Researcher: The starting design is a 75-residue minibinder against the anti-sigma F factor antagonist from Halobacteroidaceae.

The target sequence, possibly one domain of the protein: MELEIERVGVNLIVRIDGSLDLHTVDTLRKRIDEKLTGEVGIQNMILNLKNVDFIDSSGLGFIIGRYKQINNHGGKLKIINVNNSIKQVFELSGILKIVDVFTDEQEALQAV

The starting binder: MTEEQEKEVAIIDKKMAILFEKFLDFVNKKIKKYEKENPGNEGDEEDKWKIWDEAYAIFDEEYKELYKRKMAVMQ

The two are predicted to dock like this:
């Protein structure tokens, strides 16, 4: 599991390579929390799931937790590059009614 | 891992996949019922948080126990 975090203006871009599951979510959460604590003025988070092939209930909880974290500061959680299997999980869980899903990073950065 | 360990891990993985399917089925049915009963409120996140919390309360302990068992086998 690899993680890249980049700031673009008020957006924190989180690029995940690996699974979103019980094994990985604690490390991902800790890394994101460290970055958010160290940065002033971040409002939105963009989760890039291009290299994510698997998600379980812990992974859904991770996404919901990130939504609550960002929403508490008045921002938005945006998700990009979701493959069809992950999108089906999102549809069944109802998460698409809460988070915004975009085709790519440029589209997500332009949406307010 | 030995062949016996690999076979046991595969059994646990199948159980975990079935449990996740049950979790998603539970959530999906509850969400669809909520939306049918509350047209126009499809974006009400507080009520959906309650549905997800209920699902976690039902399924999370067994899922975590299966994961612990899998890790013990792979040791």
């Amino acid at each position: 599991m690899e993680l890249e975090i980049e700031r673009v203006g008020v957006n924190l871009i989180v690029r995940i390579d690996g699974s979103l599951d019980l094994h990985t979510v604690d490390t991902l959460r800790k890394r994101i929390d460290e970055k958010l604590t160290g940065e002033v003025g971040i409002q939105n988070m963009i989760l890039n799931l291009k290299n994510v092939d698997f998600i379980d209930s812990s992974g859904l909880g991770f996404i919901i937790g990130r939504y609550k974290q960002i929403n508490n500061h008045g921002g938005k959680l945006k998700i990009i590059n979701v493959n069809n299997s992950i999108k089906q999980v999102f549809e069944l869980s109802g998460i698409l009614k809460i988070v915004d899903v975009f085709t790519d990073e440029q589209e997500a950065l332009q949406a307010v | 891992m030995t062949e016996e360990q690999e076979k046991e891990v595969a059994i646990i993985d199948k159980k975990m996949a079935i449990l996740f399917e049950k979790f998603l089925d539970f959530v999906n049915k509850k969400i669809k019922k909520y939306e049918k009963e509350n047209p126009g409120n499809e974006g009400d996140e507080e009520d959906k948080w309650k549905i997800w919390d209920e699902a976690y309360a039902i399924f999370d302990e067994e899922y975590k126990e299966l994961y612990k068992r899998k890790m013990a086998v792979m040791q």

How does it sit?

Modeller: Two binder helices lie against the target. Every structure and outcome here is a computed prediction, with nothing measured experimentally.

On helix 1, Phe20 rests against the target's Ile55, Asp56, Ser57, Leu60 and Val89, and Phe23 meets Ser57 too. The binder's Leu24, Val27 and Asn28 line the target's Val89, Leu92 and Ser93, while its Glu35 forms a salt bridge with target Lys97.

On helix 2, Glu45 and Trp49 meet the target's Tyr67, and Trp52 nestles among target Ile64, Ser93, Ile95 and Ile98. Further along, the binder's Tyr56, Tyr63 and its own Tyr67 make hydrogen bonds to the target.

Researcher: What does the binder mutation D44L do?

Modeller: Predicted affinity rises, and this mutant becomes the baseline. Neither aspartate nor leucine at this helix 2 position keeps a stable contact with the target, so contacts don't explain the gain. Leucine generally favors helices more than aspartate does, which may help.

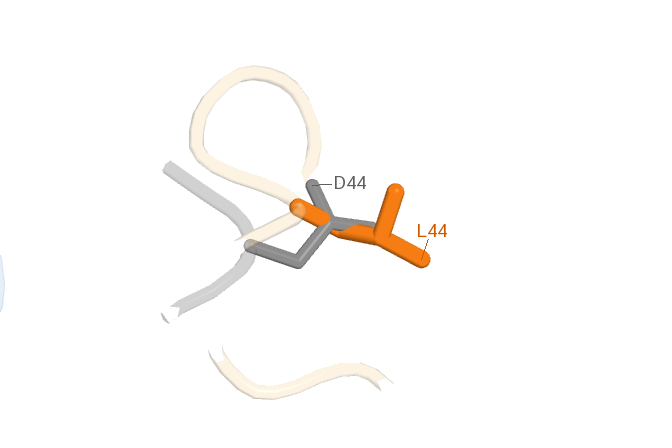
D44L, with no target residue near enough to draw; close-ups show the old side chain in gray, the new in orange and target residues in blue. In every panel, a dashed line is a polar contact in that particular model; the text goes by what most predictions agree on, which may be fewer bonds.

Researcher: And W52S, on that baseline?

Modeller: Computed binding goes down sharply, so Trp52 stays. Its rings reach from helix 2 to the target's Ile64, Gly94, Ile95 and Ile98, and it hydrogen-bonds to the backbone of target Ser93. With serine, the binder has no reliable placement. Such a small polar side chain probably leaves that hydrophobic patch unfilled.

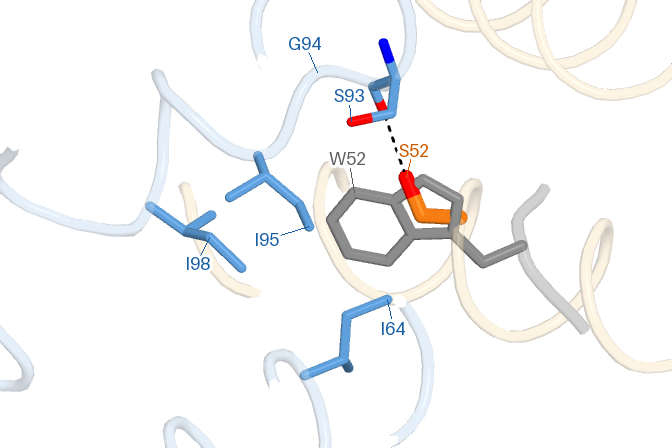
W52S among the target's Ile64, Ser93, Gly94, Ile95 and Ile98.

Researcher: How does F23L fare?

Modeller: The modelled interface deteriorates badly, and the mutation is dropped. Phe23, on helix 1, lies against target Ser57, whereas the leucine mutant cannot be positioned with confidence. Both side chains are hydrophobic, so the ring's size or flat face may be what counts.

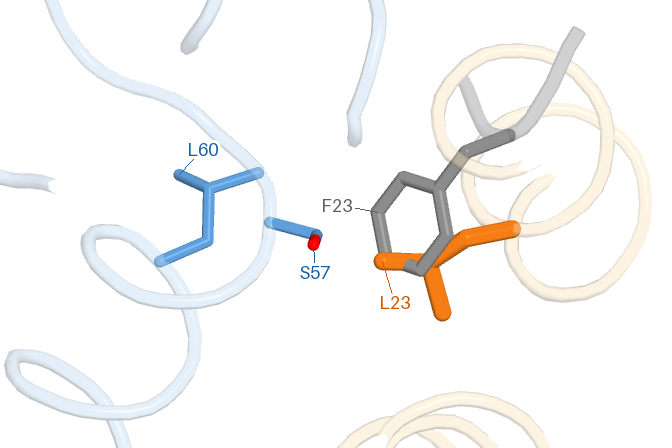
F23L beside the target's Ser57 and Leu60.

Researcher: What about F20Y+N28M+W52K?

Modeller: Predicted affinity falls steeply, and none of these is kept. In the baseline, Phe20 covers the patch around target Leu60, Asn28 touches target Leu92, and Trp52 sits among the target's isoleucines. The mutant has no dependable bound arrangement. A charged lysine in the tryptophan's place is a plausible cause, given W52S, but the three effects cannot be separated.

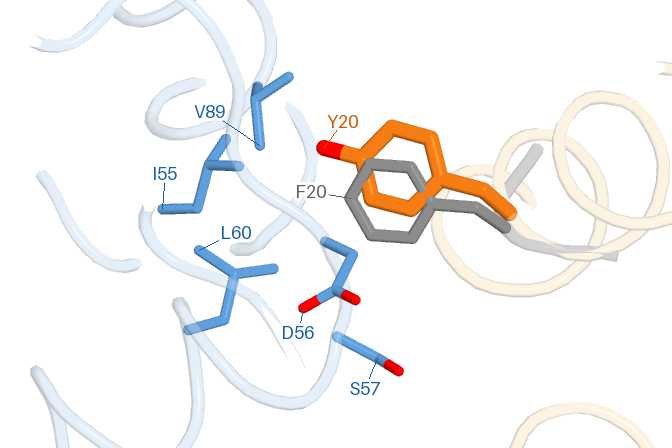
F20Y, laid onto the earlier design's pose, with target Ile55, Asp56, Ser57, Leu60 and Val89.

Researcher: What happens with Y67H in the binder?

Modeller: It is predicted to weaken binding greatly, so the tyrosine remains. Late in helix 2, binder Tyr67 lies against the target's loop residues Leu22 and His23 and hydrogen-bonds to the latter. The replacement keeps only the Leu22 contact, suggesting that histidine is too short to secure this end of the interface.

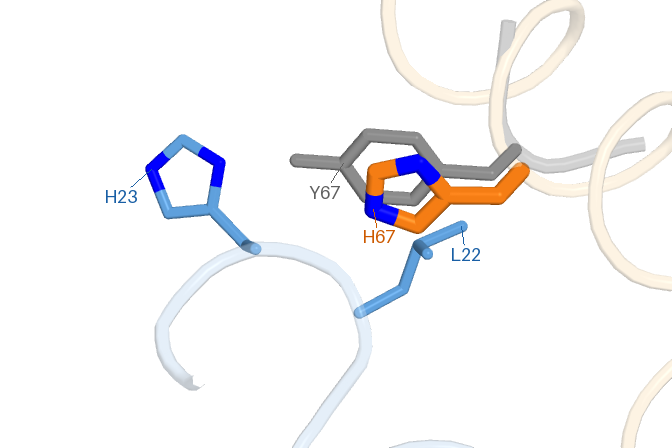
The binder's Y67H with target Leu22 and His23.

Researcher: And N28I?

Modeller: Predicted affinity decreases by a wide margin, and Asn28 is retained. This helix 1 asparagine touches target Leu92, yet isoleucine, seemingly a natural partner for leucine, yields no trustworthy complex. The contacts don't say why; perhaps branching so near the backbone fits poorly here.

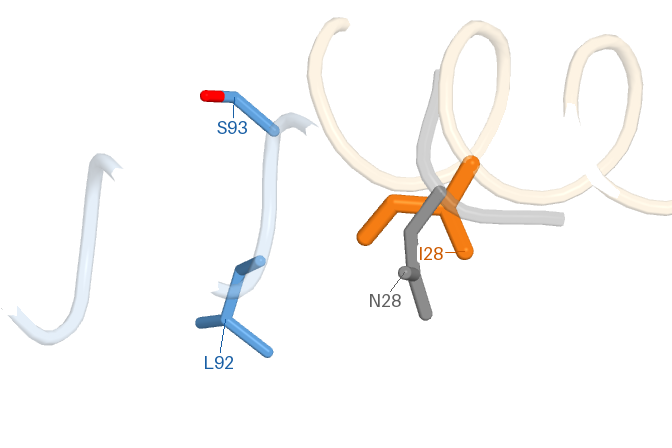
N28I next to the target's Leu92 and Ser93.

Researcher: What does V27D do?

Modeller: Computed binding goes far down, leaving the baseline as it is. Val27, on helix 1, sits against target Ser93, and with aspartate the binder's position becomes uncertain. A carboxylate there would probably lose its surrounding water without gaining a compensating positive partner.

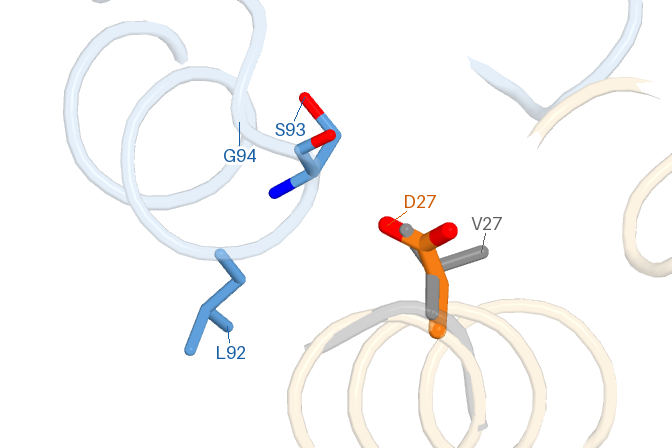
V27D, laid onto the earlier design's pose, with target Leu92, Ser93 and Gly94.

Researcher: How about K48L?

Modeller: The modelled interface improves, and K48L joins D44L in the baseline. Lys48, on helix 2, only grazes target Lys97, while leucine settles against target Gly94. Binder Leu44 now reaches Lys97, although Trp52 loses touch with target Ile95. Removing a positive charge near the target's lysine and adding nonpolar surface may both contribute.

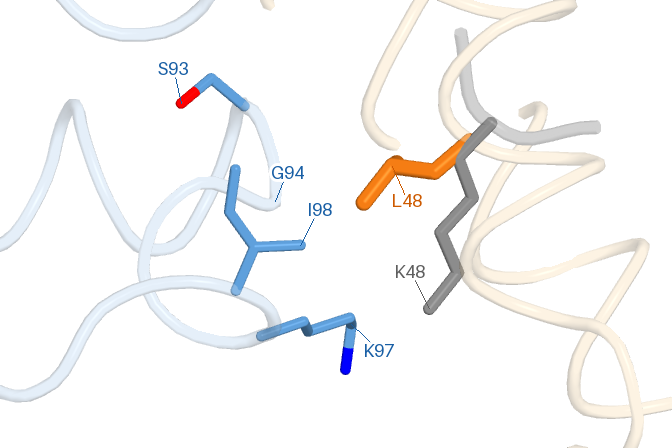
K48L with the target's Ser93, Gly94, Lys97 and Ile98.

Researcher: What comes of E6K?

Modeller: Predicted affinity is about the same, and the mutant is not adopted. Position 6, early in helix 1, has no lasting contact with the target as either glutamate or lysine, which may be why reversing its charge matters so little.

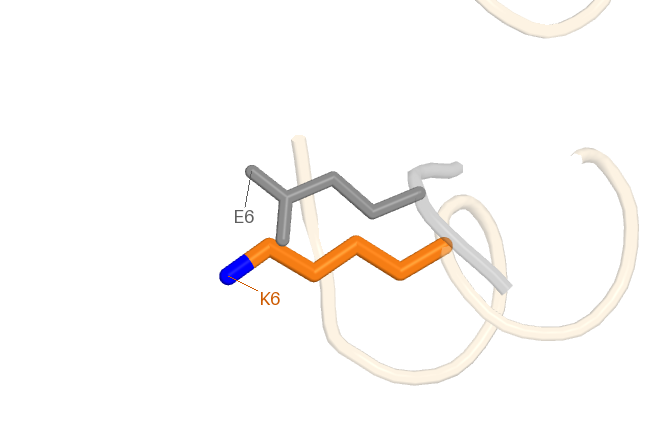
E6K, with no target residue close enough to be drawn.

Researcher: And L24F+W49D+Y63N?

Modeller: Together they are predicted to weaken binding severely, and all are discarded. Leu24, on helix 1, normally meets target Val89, Leu92 and Ser93. On helix 2, Trp49 covers target Ile64, Tyr67 and Lys68, and Tyr63 hydrogen-bonds to target Asp56. No convincing complex emerges for the mutant. Crowding at 24, charge at 49 or lost reach at 63 could each be responsible.

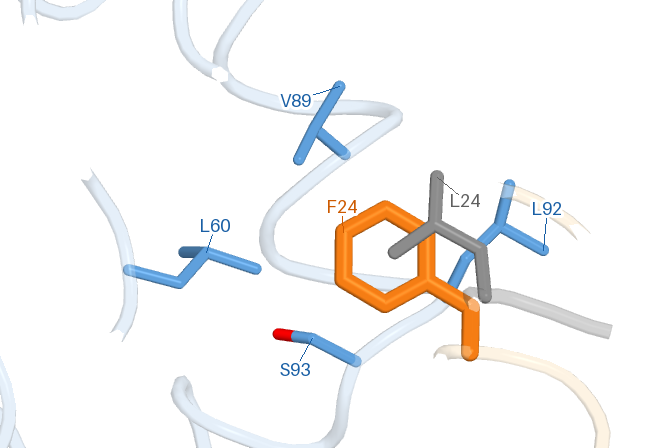
L24F with the target's Leu60, Val89, Leu92 and Ser93.

Researcher: What about E45Y+Y56L+Y63N?

Modeller: Predicted affinity falls a long way, so the baseline stands. All three lie on helix 2. Tyr45 keeps glutamate's contact with target Ile98 but loses its hydrogen bond to target Tyr67. Leu56 still touches target Ser57, but lacks the hydroxyl that bonded to the backbone there and at Gly61. Asn63 merely brushes target Leu22 and Asp56, giving up the bond to Asp56. The lost hydrogen bonds probably outweigh some new packing by binder Phe23 and Trp52, though no single mutation can be blamed.

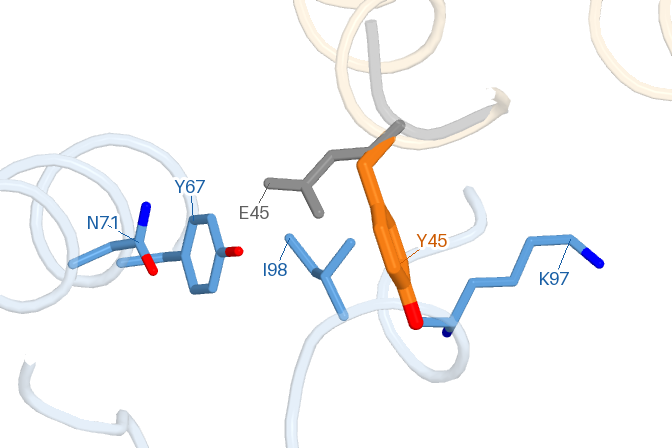
E45Y near the target's Tyr67, Asn71, Lys97 and Ile98.

Researcher: How does F20I fare?

Modeller: Computed binding hardly moves, and Phe20 stays. Isoleucine at this helix 1 site keeps the contact with target Asp56 but loses Ile55, Ser57, Leu60 and Val89. The contacts don't explain that tolerance, and they show that a residue with a broad footprint can still be replaceable.

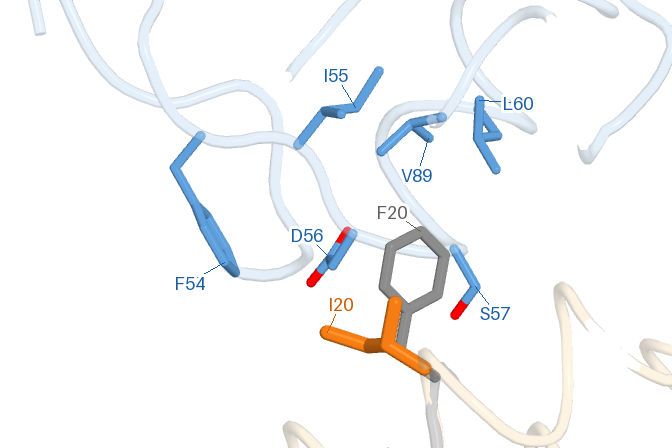
F20I with target Phe54, Ile55, Asp56, Ser57, Leu60 and Val89.

Researcher: And L19V?

Modeller: Predicted affinity holds roughly level, so the baseline keeps Leu19. Neither side chain at this helix 1 position engages the target consistently, so there is presumably little to lose by shortening it.

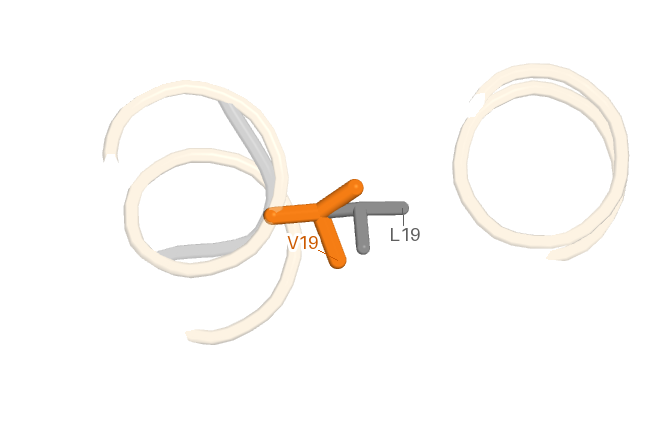
L19V, with no target residue within drawing distance.

Researcher: What does E6K+D47A+W49F do?

Modeller: Predicted affinity increases, and all three enter the baseline. On helix 2, Phe49 meets the same target residues as tryptophan did, Ile64, Tyr67 and Lys68, while nearby Trp52 gains contact with target Gly94 and Ile95. Positions 6 and 47 make no persistent contact before or after. The smaller ring may let Trp52 settle, or Ala47 may stabilize helix 2. E6K alone made little difference earlier, but neither of the others is isolated.

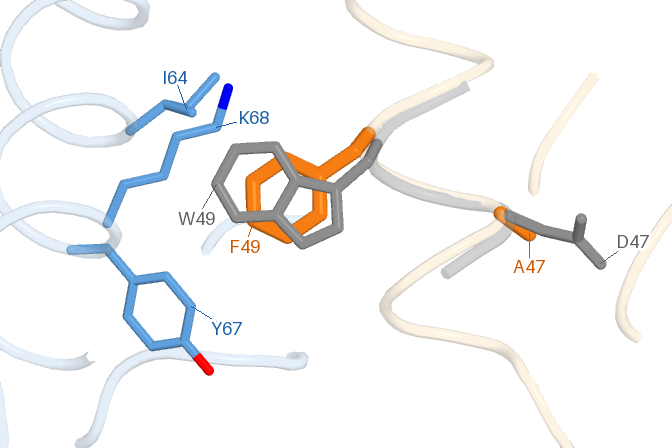
W49F and D47A with the target's Ile64, Tyr67 and Lys68.

Researcher: What happens with E45W?

Modeller: Computed binding is essentially unchanged, and Glu45 remains. Tryptophan at this helix 2 position preserves both the packing and a hydrogen bond with target Tyr67, while losing target Ile98. The negative charge itself therefore seems unnecessary.

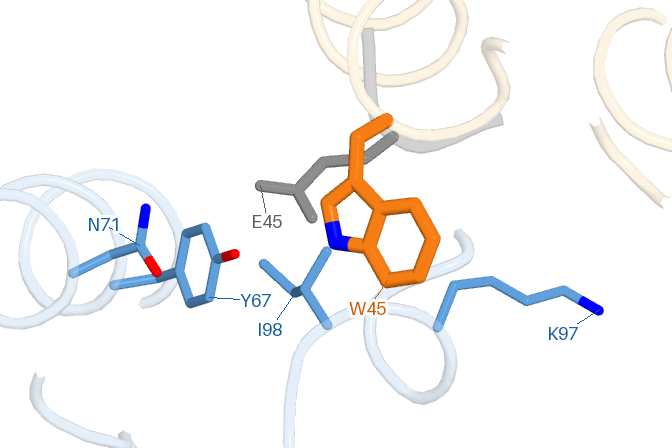
E45W beside target Tyr67, Asn71, Lys97 and Ile98.

Researcher: How about F23L+E35W+E45F?

Modeller: The modelled interface deteriorates greatly, and the set is left behind. On helix 1, Leu23 scarcely reaches target Ser57, and Trp35 replaces the salt bridge to target Lys97 with simple packing. On helix 2, Phe45 keeps target Ile98 but loses the hydrogen bond to target Tyr67. The contacts of binder Leu44, Leu48 and Trp52 also shift. F23L is the likeliest cause, having been very costly alone, though the others may add to it.

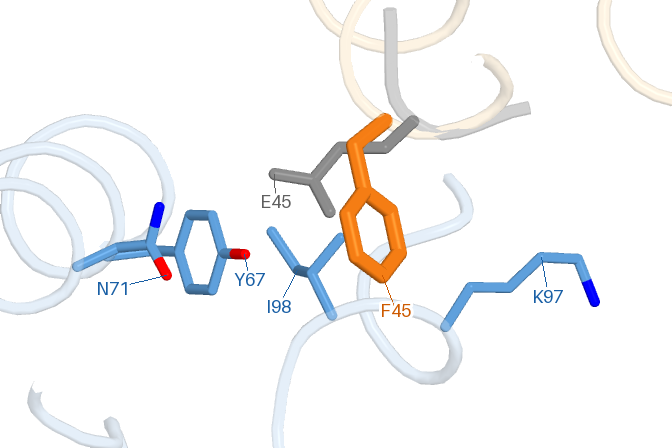
E45F with the target's Tyr67, Asn71, Lys97 and Ile98.

Researcher: And E35L?

Modeller: There is no clear change in predicted affinity, so Glu35 is kept. Its salt bridge from helix 1 to target Lys97 gives way to a glancing touch from leucine. That charge pair apparently adds little, as is common where water competes for both partners.

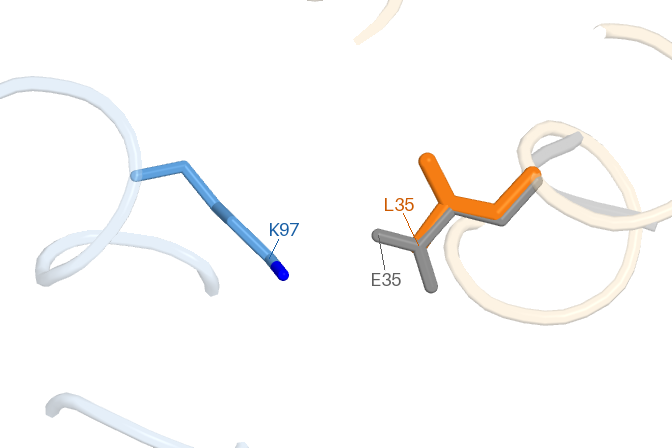
E35L with the target's Lys97.

Researcher: What does F23V do?

Modeller: Computed binding goes down, and the baseline keeps Phe23. From helix 1, valine only skims target Ser57, where the ring lay against it. Binder Leu48 moves from target Lys97 to Gly94 and Ile98, and Trp52 trades target Gly94 and Ile95 for Leu60. Both smaller aliphatic replacements thus point to a need for the ring's reach or shape. Leucine's loss was larger, but against a different baseline.

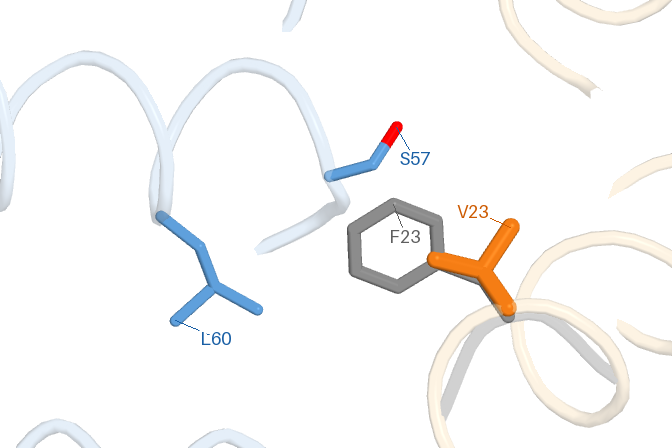
F23V beside the target's Ser57 and Leu60.

Researcher: Which design is best overall?

Modeller: The one carrying E6K+D44L+D47A+K48L+W49F. Its predicted affinity is far above that of the start, and its interface is modelled with confidence.

Its sequence: MTEEQKKEVAIIDKKMAILFEKFLDFVNKKIKKYEKENPGNEGLEEALFKIWDEAYAIFDEEYKELYKRKMAVMQ

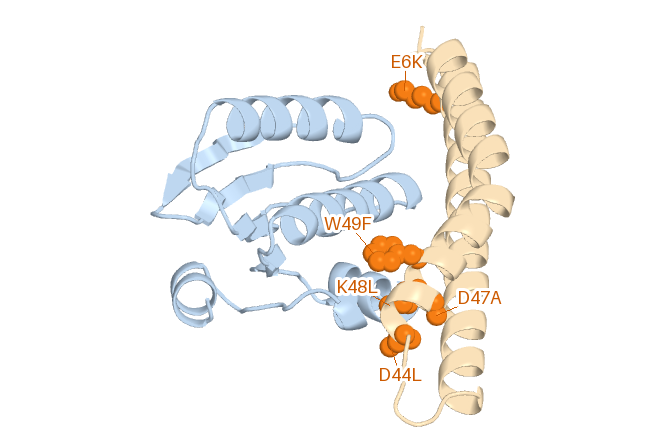
The whole final complex, with the target pale blue, the binder pale orange and side chains that differ from the start as orange spheres.

Researcher: So what does this target want from a binder?

Modeller: The predictions favor three aromatic anchors on the binder: Trp52 in the patch formed by target Ile64, Ile95 and Ile98, Phe23 against target Ser57, and Tyr67 reaching target His23. They also favor a small nonpolar Val27 against target Ser93, and asparagine over isoleucine at binder position 28. The binder's hydrogen-bonding Tyr56 and Tyr63 look worth keeping, though that evidence comes only from combined mutations.

The predicted gains center on one stretch of helix 2: leucines at 44 and 48 near target Lys97 and, as part of a combination, Ala47 and Phe49. Binder positions 6, 19, 20, 35 and 45 each tolerate the single replacement tried, so they appear to offer some freedom.

The predictions argue against shrinking the anchors at 23, 52 and 67, or placing a negative charge at 27. Less certainly, they also disfavor charged side chains at 49 and 52, where the target seems to prefer an aromatic surface.